# Reading an interface on a ParB/Sulfiredoxin domain protein, one mutation at a time

What are we trying to hold on to? The target is a bacterial ParB/Sulfiredoxin domain-containing protein, possibly shown here as a single domain. ParB proteins are best known for helping bacteria pass DNA to their daughter cells.

Target sequence: MDGNTEDLQKFVPQVHFEQIPIKNLCSNQDYQRNLSIKHVQRAAANFDLYQINPVKVSRRDGINYVFNGQHTIEIVALVSGSRETPVWCMVYDDLVYTQEADIFANQMKYVKSLLPYEIFMANIEAGNDRELIIRDLVESYDLSITSSSRPGGICAVSTLINIYEKYGFHTLDRVLRLCVATWEGAPMSFSSNMLNAIARLDNAYGETMKDDTFKEKVGRVSVREISRTARERRAGSLGFAEALLLEYNKKSKYSLPFEKLYTHKTPKKREQSTEDESGQSSTPEGQLDLFSTDQNNAQALPNE

What does the site look like? Mostly helices, with a greasy patch made by the target's I133, L137 and F169, and the aromatic rings of Y141 and Y164 nearby. Around that patch sit many acids, among them D129, D136, D142, E165, D173 and E207, and a few bases, such as R130 and R177. Loops holding K269 and Q272 lie at the edge.

The binder is a minibinder of 67 residues, and it meets this surface mainly with its first and third helices.

Starting design: MSEKKEKLIEELMKEMRKILKERGIKVPEEVYQEIEDVLSTVPEEELERIKDKILLILIILDRKAKR

All structures here are computed, and every effect described is read from a prediction model's score for the interface, not from an experiment. Each step changes the current lead, which is replaced only when a variant outranks it.

## I50K

What happens when a greasy residue at the start of helix 3 becomes a charged one? The mutation is I50->K, and the binder's I50 has no steady contact with the target.

The variant comes out level with the starting design in the prediction, so the starting design remains the current lead. K50 finds no steady partner either, which fits the small effect. The pose does shift: the binder's R49 gives up its salt bridge with the target's D129, but gains contact with I133 and a hydrogen bond to Y164.

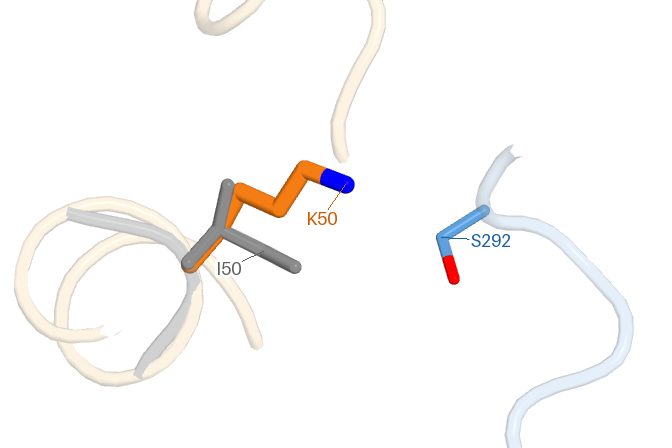
I50->K, with the old binder laid onto the new pose: old side chain gray, new one orange, and the target's S292 blue. Here and below, any dashes link polar atoms that lie close in one sampled model; the discussion ignores those that don't recur across predictions.

## I19Y/E48Y/R49Y/D52L

Can tyrosines and a leucine take over from a mixed set of side chains? This step makes I19->Y/E48->Y/R49->Y/D52->L. In the binder, I19 lies against the target's F169 and H170, E48 only grazes K269, and R49 pairs with D129. D52 touches I133 and F169 and hydrogen-bonds to Y164.

By the score the variant is far inferior, and the current lead stays. The model no longer settles on a placement it trusts, so there are no new contacts to read. Losing two charged side chains that had polar partners may contribute, but four mutations together cannot be told apart.

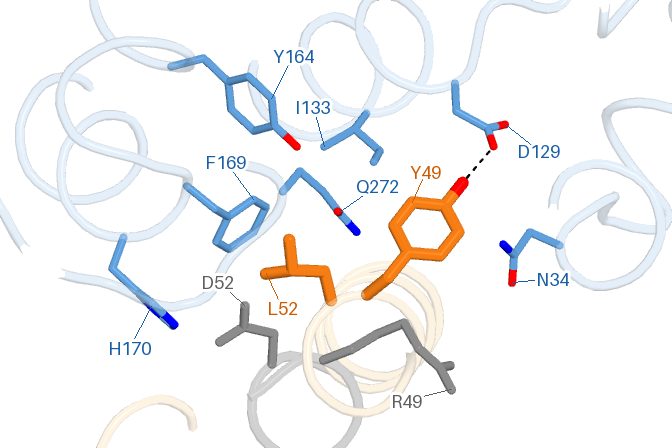
R49->Y and D52->L, with the target's N34, D129, I133, Y164, F169, H170 and Q272.

## V38L

Does a residue that never meets the target matter? V38->L adds a little bulk in the binder's helix 2, where V38 has no steady target contact.

The complex is predicted to be strongly destabilized, and the current lead is kept. No dependable pose emerges. The contacts cannot explain this; the larger side chain may disturb the binder's own packing, but that is a guess.

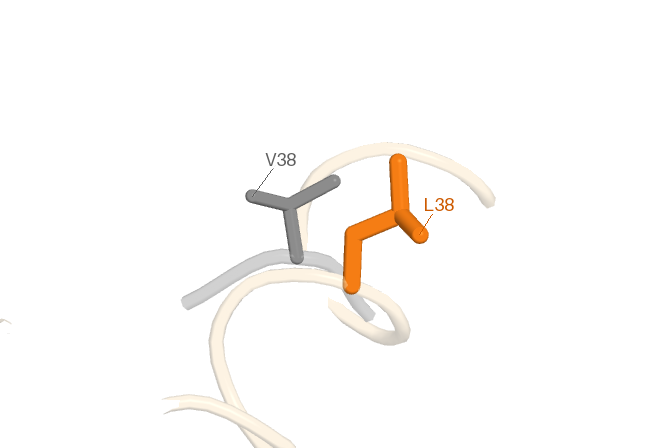
V38->L, with the variant laid onto the earlier design's pose and no target residue close enough to be drawn.

## K53I

How much does a lysine beside an acid contribute? K53->I acts on helix 3, where the binder's K53 lies against the target's D129 and I133 and forms a salt bridge with D129.

The variant falls far behind in the prediction, and the starting design is still the current lead. Again the model offers no placement to rely on. Isoleucine could suit I133, but it cannot pair with D129's negative charge, which is the likely cost.

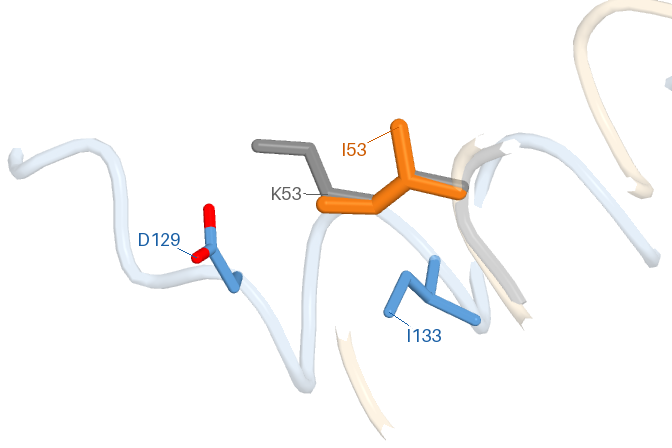
K53->I, with the variant laid onto the earlier design's pose and the target's D129 and I133.

## V38L/K51P/I60K/L61Q

What if V38->L returns in company? This step joins V38->L/K51->P/I60->K/L61->Q. Of the four original binder residues, only K51 comes near the target, lightly touching F169; the other three have no steady contact.

This one comes out ahead in the prediction and becomes the current lead. None of the new side chains gains a steady target contact. Instead the pose shifts, and the binder's R49 now reaches the target's R130 and I133, while its salt bridge with D129 is lost. The contacts don't say which mutation helps. They show only that V38->L, so costly alone, is tolerated in this set.

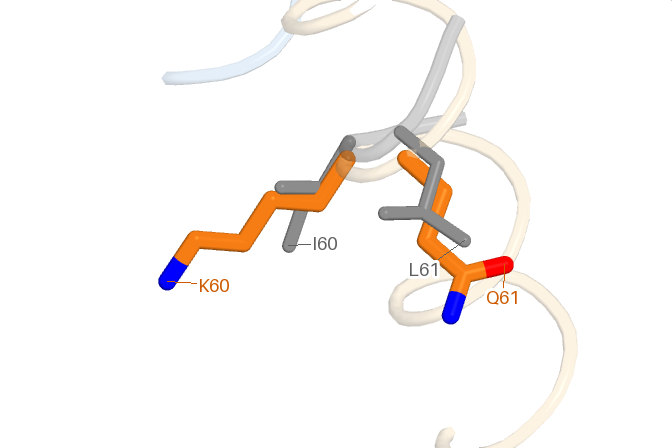
L61->Q and I60->K, with no target residue close enough to be drawn.

## R67Q

Does the charge on the binder's last residue count? R67->Q removes it, from a position with no steady target contact.

The predicted affinity is essentially unchanged, and the four-mutation design remains the current lead. Q67 makes no steady contact either, so a neutral result is unsurprising, even though the pose moves somewhat.

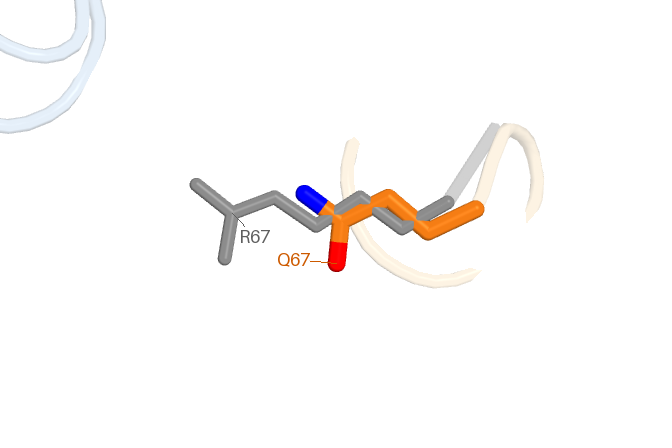
R67->Q, with the old binder laid onto the new pose and no target residue close enough to be drawn.

## D52S

Can a small polar residue stand in for an aspartate? D52->S tests this in helix 3. In the current lead, the binder's D52 touches the target's I133, Y164 and F169, hydrogen-bonds to Y164 and forms a salt bridge with R270.

The modelled interaction becomes far weaker, so D52 stays. The model finds no trustworthy pose. Serine is polar but carries no charge, so it cannot replace the pairing with R270; that is one plausible reason.

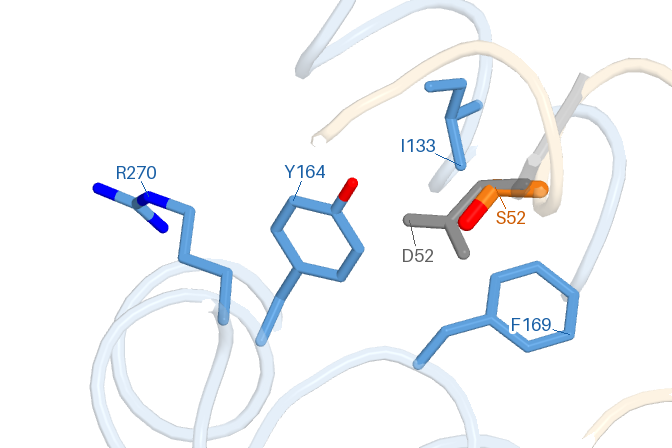
D52->S, with the target's I133, Y164, F169 and R270.

## P51G

Is the proline that arrived at position 51 replaceable? P51->G swaps it for glycine near the start of helix 3, where P51 has no steady target contact.

The variant is far inferior by the score, and P51 is retained in the current lead. No reliable placement survives. With no contact to lose, the cause probably lies within the binder: glycine makes a backbone more flexible, whereas proline stiffens it.

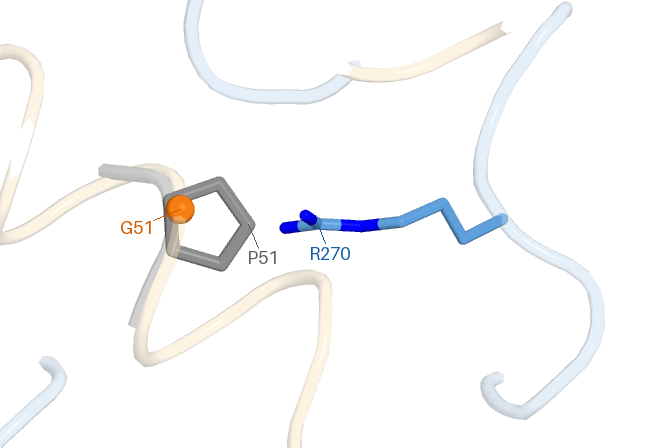
P51->G, with the variant laid onto the earlier design's pose and the target's R270.

## R49D

What if the charge at position 49 is reversed? R49->D replaces a loop arginine that, in the current lead, lies against the target's D129, R130 and I133 and pairs with E165.

Predicted affinity is lower, and the current lead does not change. D49 now sits close to the target's D129, acid near acid, and the salt bridge with E165 is gone. Repulsion is the likely reason. The binder's K60 gains contact with the target's D136 in the shifted pose, but this does not make up the difference.

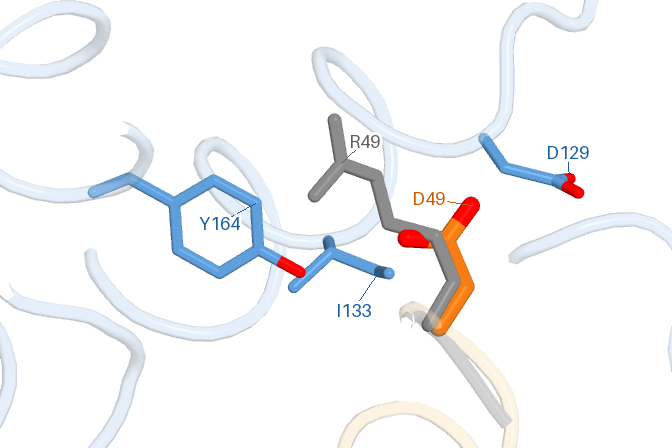
R49->D, with the old binder laid onto the new pose and the target's D129, I133 and Y164.

## K4E/I19M/R23A/R49H

How does the site respond when several helix 1 residues and the loop arginine change at once? The mutations are K4->E/I19->M/R23->A/R49->H. The binder's K4 touches nothing steadily, and I19 lies against the target's F169 and H170. R23 hydrogen-bonds to S140 and Y141 and pairs with D173, while R49 pairs with E165.

The complex is predicted to be much less stable, and the current lead holds. No confident placement is left to inspect. Alanine cannot supply R23's charge or hydrogen bonds, which may matter, but the step does not isolate that mutation.

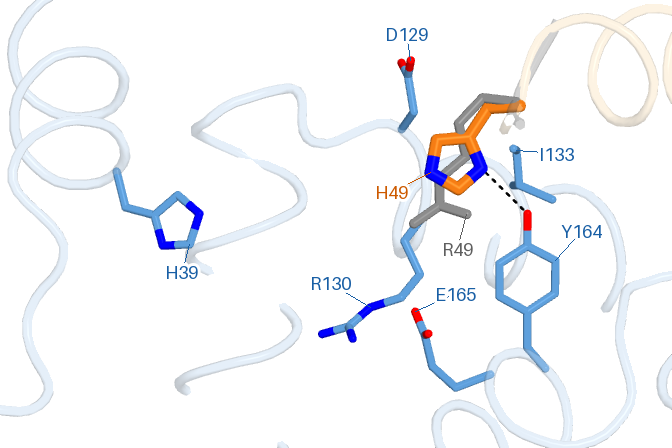
R49->H, with the target's H39, D129, R130, I133, Y164 and E165.

## E22I

Would a greasy side chain do in place of a well-connected glutamate? E22->I tests it in helix 1. The binder's E22 hydrogen-bonds to the target's H170 and forms a salt bridge with R177, but it also sits close to the acid D173.

By the score the variant is superior, and it becomes the current lead. I22 rests against R177, and the hydrogen bond and salt bridge are both gone. Taking a negative charge away from D173 may help, though the listed contacts alone would not have foretold a gain.

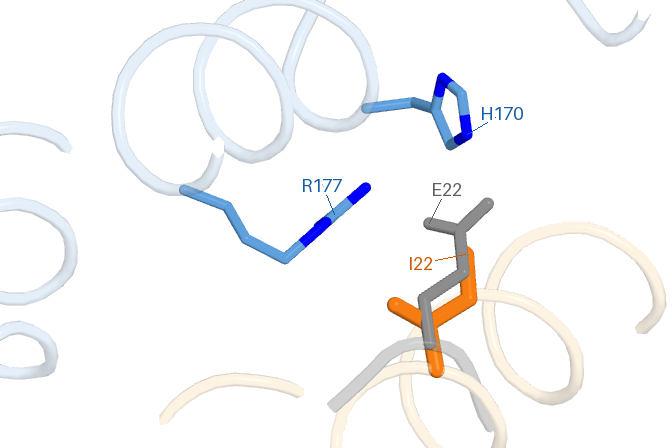
E22->I, with the target's H170 and R177.

## K53M

If isoleucine is a poor stand-in for K53, is a longer, more flexible side chain better? K53->M keeps much of lysine's length but drops its charge. The binder's K53 still lies against the target's D129 and I133, with a salt bridge to D129.

The variant comes out behind in the prediction, and K53 stays in the current lead. M53 keeps touching both D129 and I133 but has no salt bridge. The missing charge is the simplest explanation, and it fits the K53->I result too.

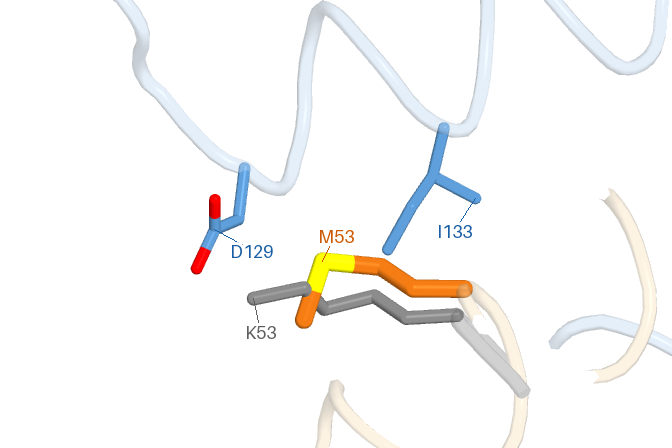
K53->M, with the target's D129 and I133.

## D52G

What remains if position 52 has no side chain at all? D52->G removes the group that touches the target's I133, Y164 and F169, hydrogen-bonds to Y164 and pairs with R270.

The predicted interaction weakens greatly, and the current lead keeps its aspartate. The model gives no pose worth trusting. Glycine can supply neither the charge nor the side-chain contacts, which probably accounts for much of the loss.

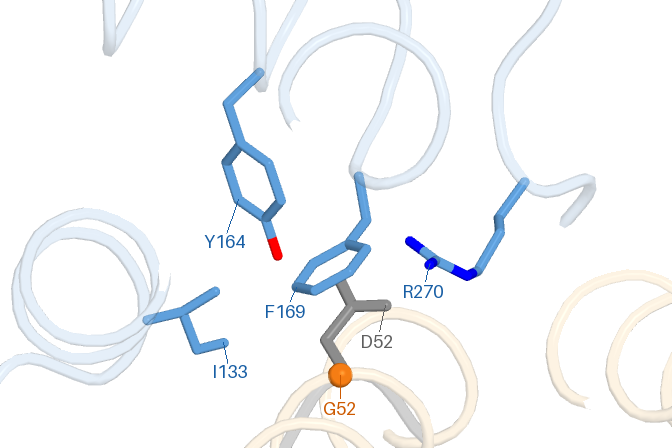
D52->G, with the variant laid onto the earlier design's pose and the target's I133, Y164, F169 and R270.

## D52E

Then is any acid enough at this position? D52->E keeps the negative charge and lengthens the side chain, with the same target neighbours at stake: I133, Y164, F169 and R270.

Predicted affinity is lower, though the drop is smaller than with serine or glycine, and D52 remains in the current lead. E52 keeps the contacts with I133, Y164 and F169 and the hydrogen bond to Y164, but not the salt bridge with R270. The binder's K60 also loses its pairing with the target's D136. Glutamate's extra length seems to suit this spot less well.

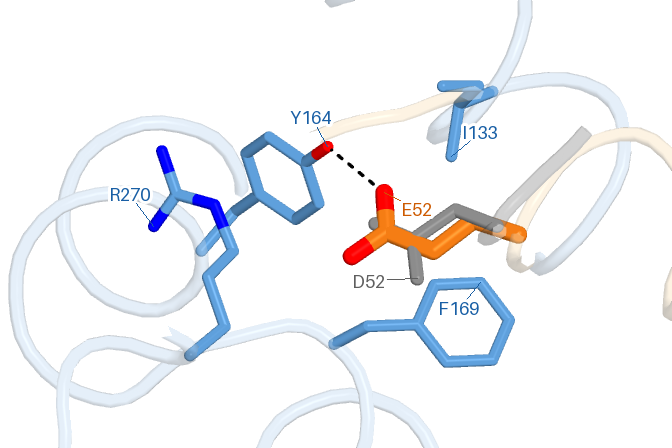
D52->E, with the target's I133, Y164, F169 and R270.

## E48R/R49K/L55A/R63K

Can one basic residue replace another while its neighbours change too? This step makes E48->R/R49->K/L55->A/R63->K. The binder's E48 sits near the target's E165, acid by acid, and R49 pairs with that same E165. L55 lies against F169, and R63 touches S140 and pairs with D142.

The variant is far inferior by the score, so the current lead is unchanged. This time there are contacts to read. R48 lies against the target's R270, base by base, with a hydrogen bond from its backbone. K49 reaches only I133, A55 has little left of F169, and K63 keeps its pairing with D142. Lost contact and like charges may both contribute, in shares that cannot be separated.

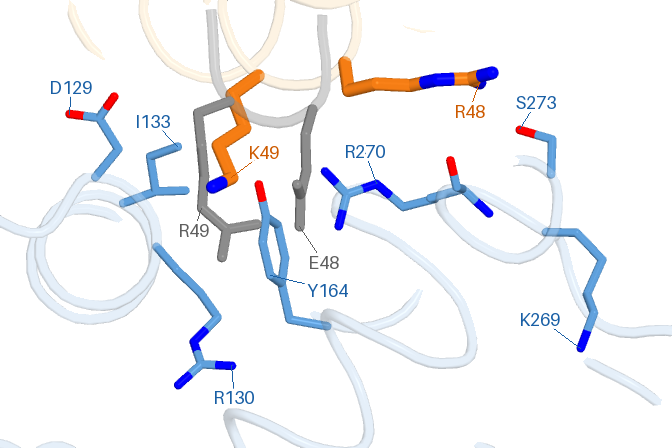
R49->K and E48->R, with the target's D129, R130, I133, Y164, K269, R270 and S273.

## E44Y

What can a tyrosine do at the rim? E44->Y changes a loop residue that makes only marginal contact with the target's Q272.

The modelled interaction gets stronger, and this variant becomes the current lead. Y44 forms a hydrogen bond to Q272. A larger side chain that is still polar at its tip plausibly suits this uncharged neighbour better than glutamate.

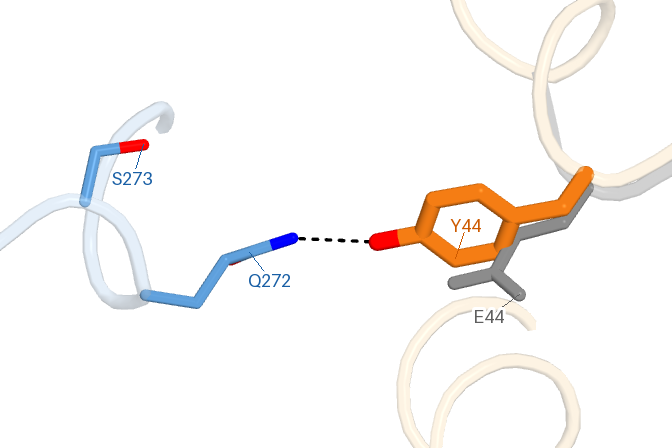
E44->Y, with the target's Q272 and S273.

## The finished design

Which design stands at the end? The E44->Y variant is the overall best, carrying V38->L/K51->P/I60->K/L61->Q, E22->I and E44->Y. It ranks far above the starting design in the prediction, with a confidently modelled interface.

Final design: MSEKKEKLIEELMKEMRKILKIRGIKVPEEVYQEIEDLLSTVPYEELERIPDKILLILIKQDRKAKR

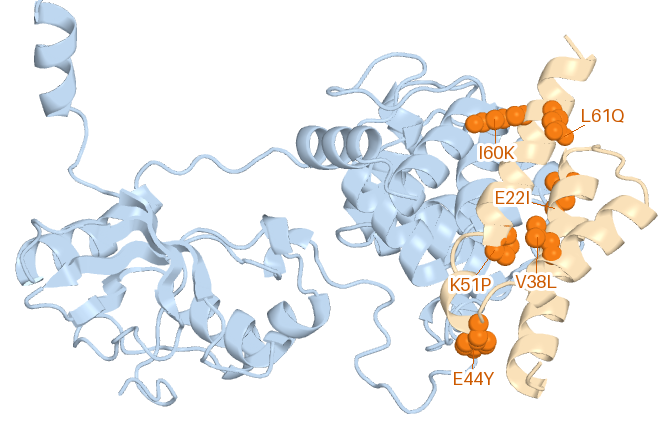
The whole final complex, target pale blue and binder pale orange, with the side chains that differ from the start as orange spheres.

## What this target wants from a binder

Which positions carry the interface? In helix 3, the predictions favor aspartate at 52, beside the target's Y164: glutamate is worse, and serine and glycine are far worse. They favor lysine at 53, where it can touch I133 and pair with D129; both uncharged replacements lose ground. L55 and L56 cover the greasy patch around F169 and I133, so greasy side chains look right there, although L55 is changed only within a group and L56 never.

Where does positive charge belong? Mostly opposite the target's acids. R49 faces D129 and E165, and aspartate there is worse; tyrosine, histidine and lysine appear only in groups that fail. In the final model R23 pairs with D173, K18 with E207, K60 with D136 and R63 with D142, but no step tests these pairings on their own.

And the rest of helix 1 and the rim? Isoleucine is favored over glutamate at 22, and tyrosine over glutamate at 44. I19 lies against F169 and H170, and its replacements fail only in company.

What should be avoided? Acids facing the target's acids, uncharged side chains at 52 or 53, and the assumption that residues away from the target are free to change. Glycine in place of P51 is far worse, and leucine at 38 is harmful alone yet accepted alongside other mutations. Those effects probably arise inside the binder, where the interface contacts cannot show them.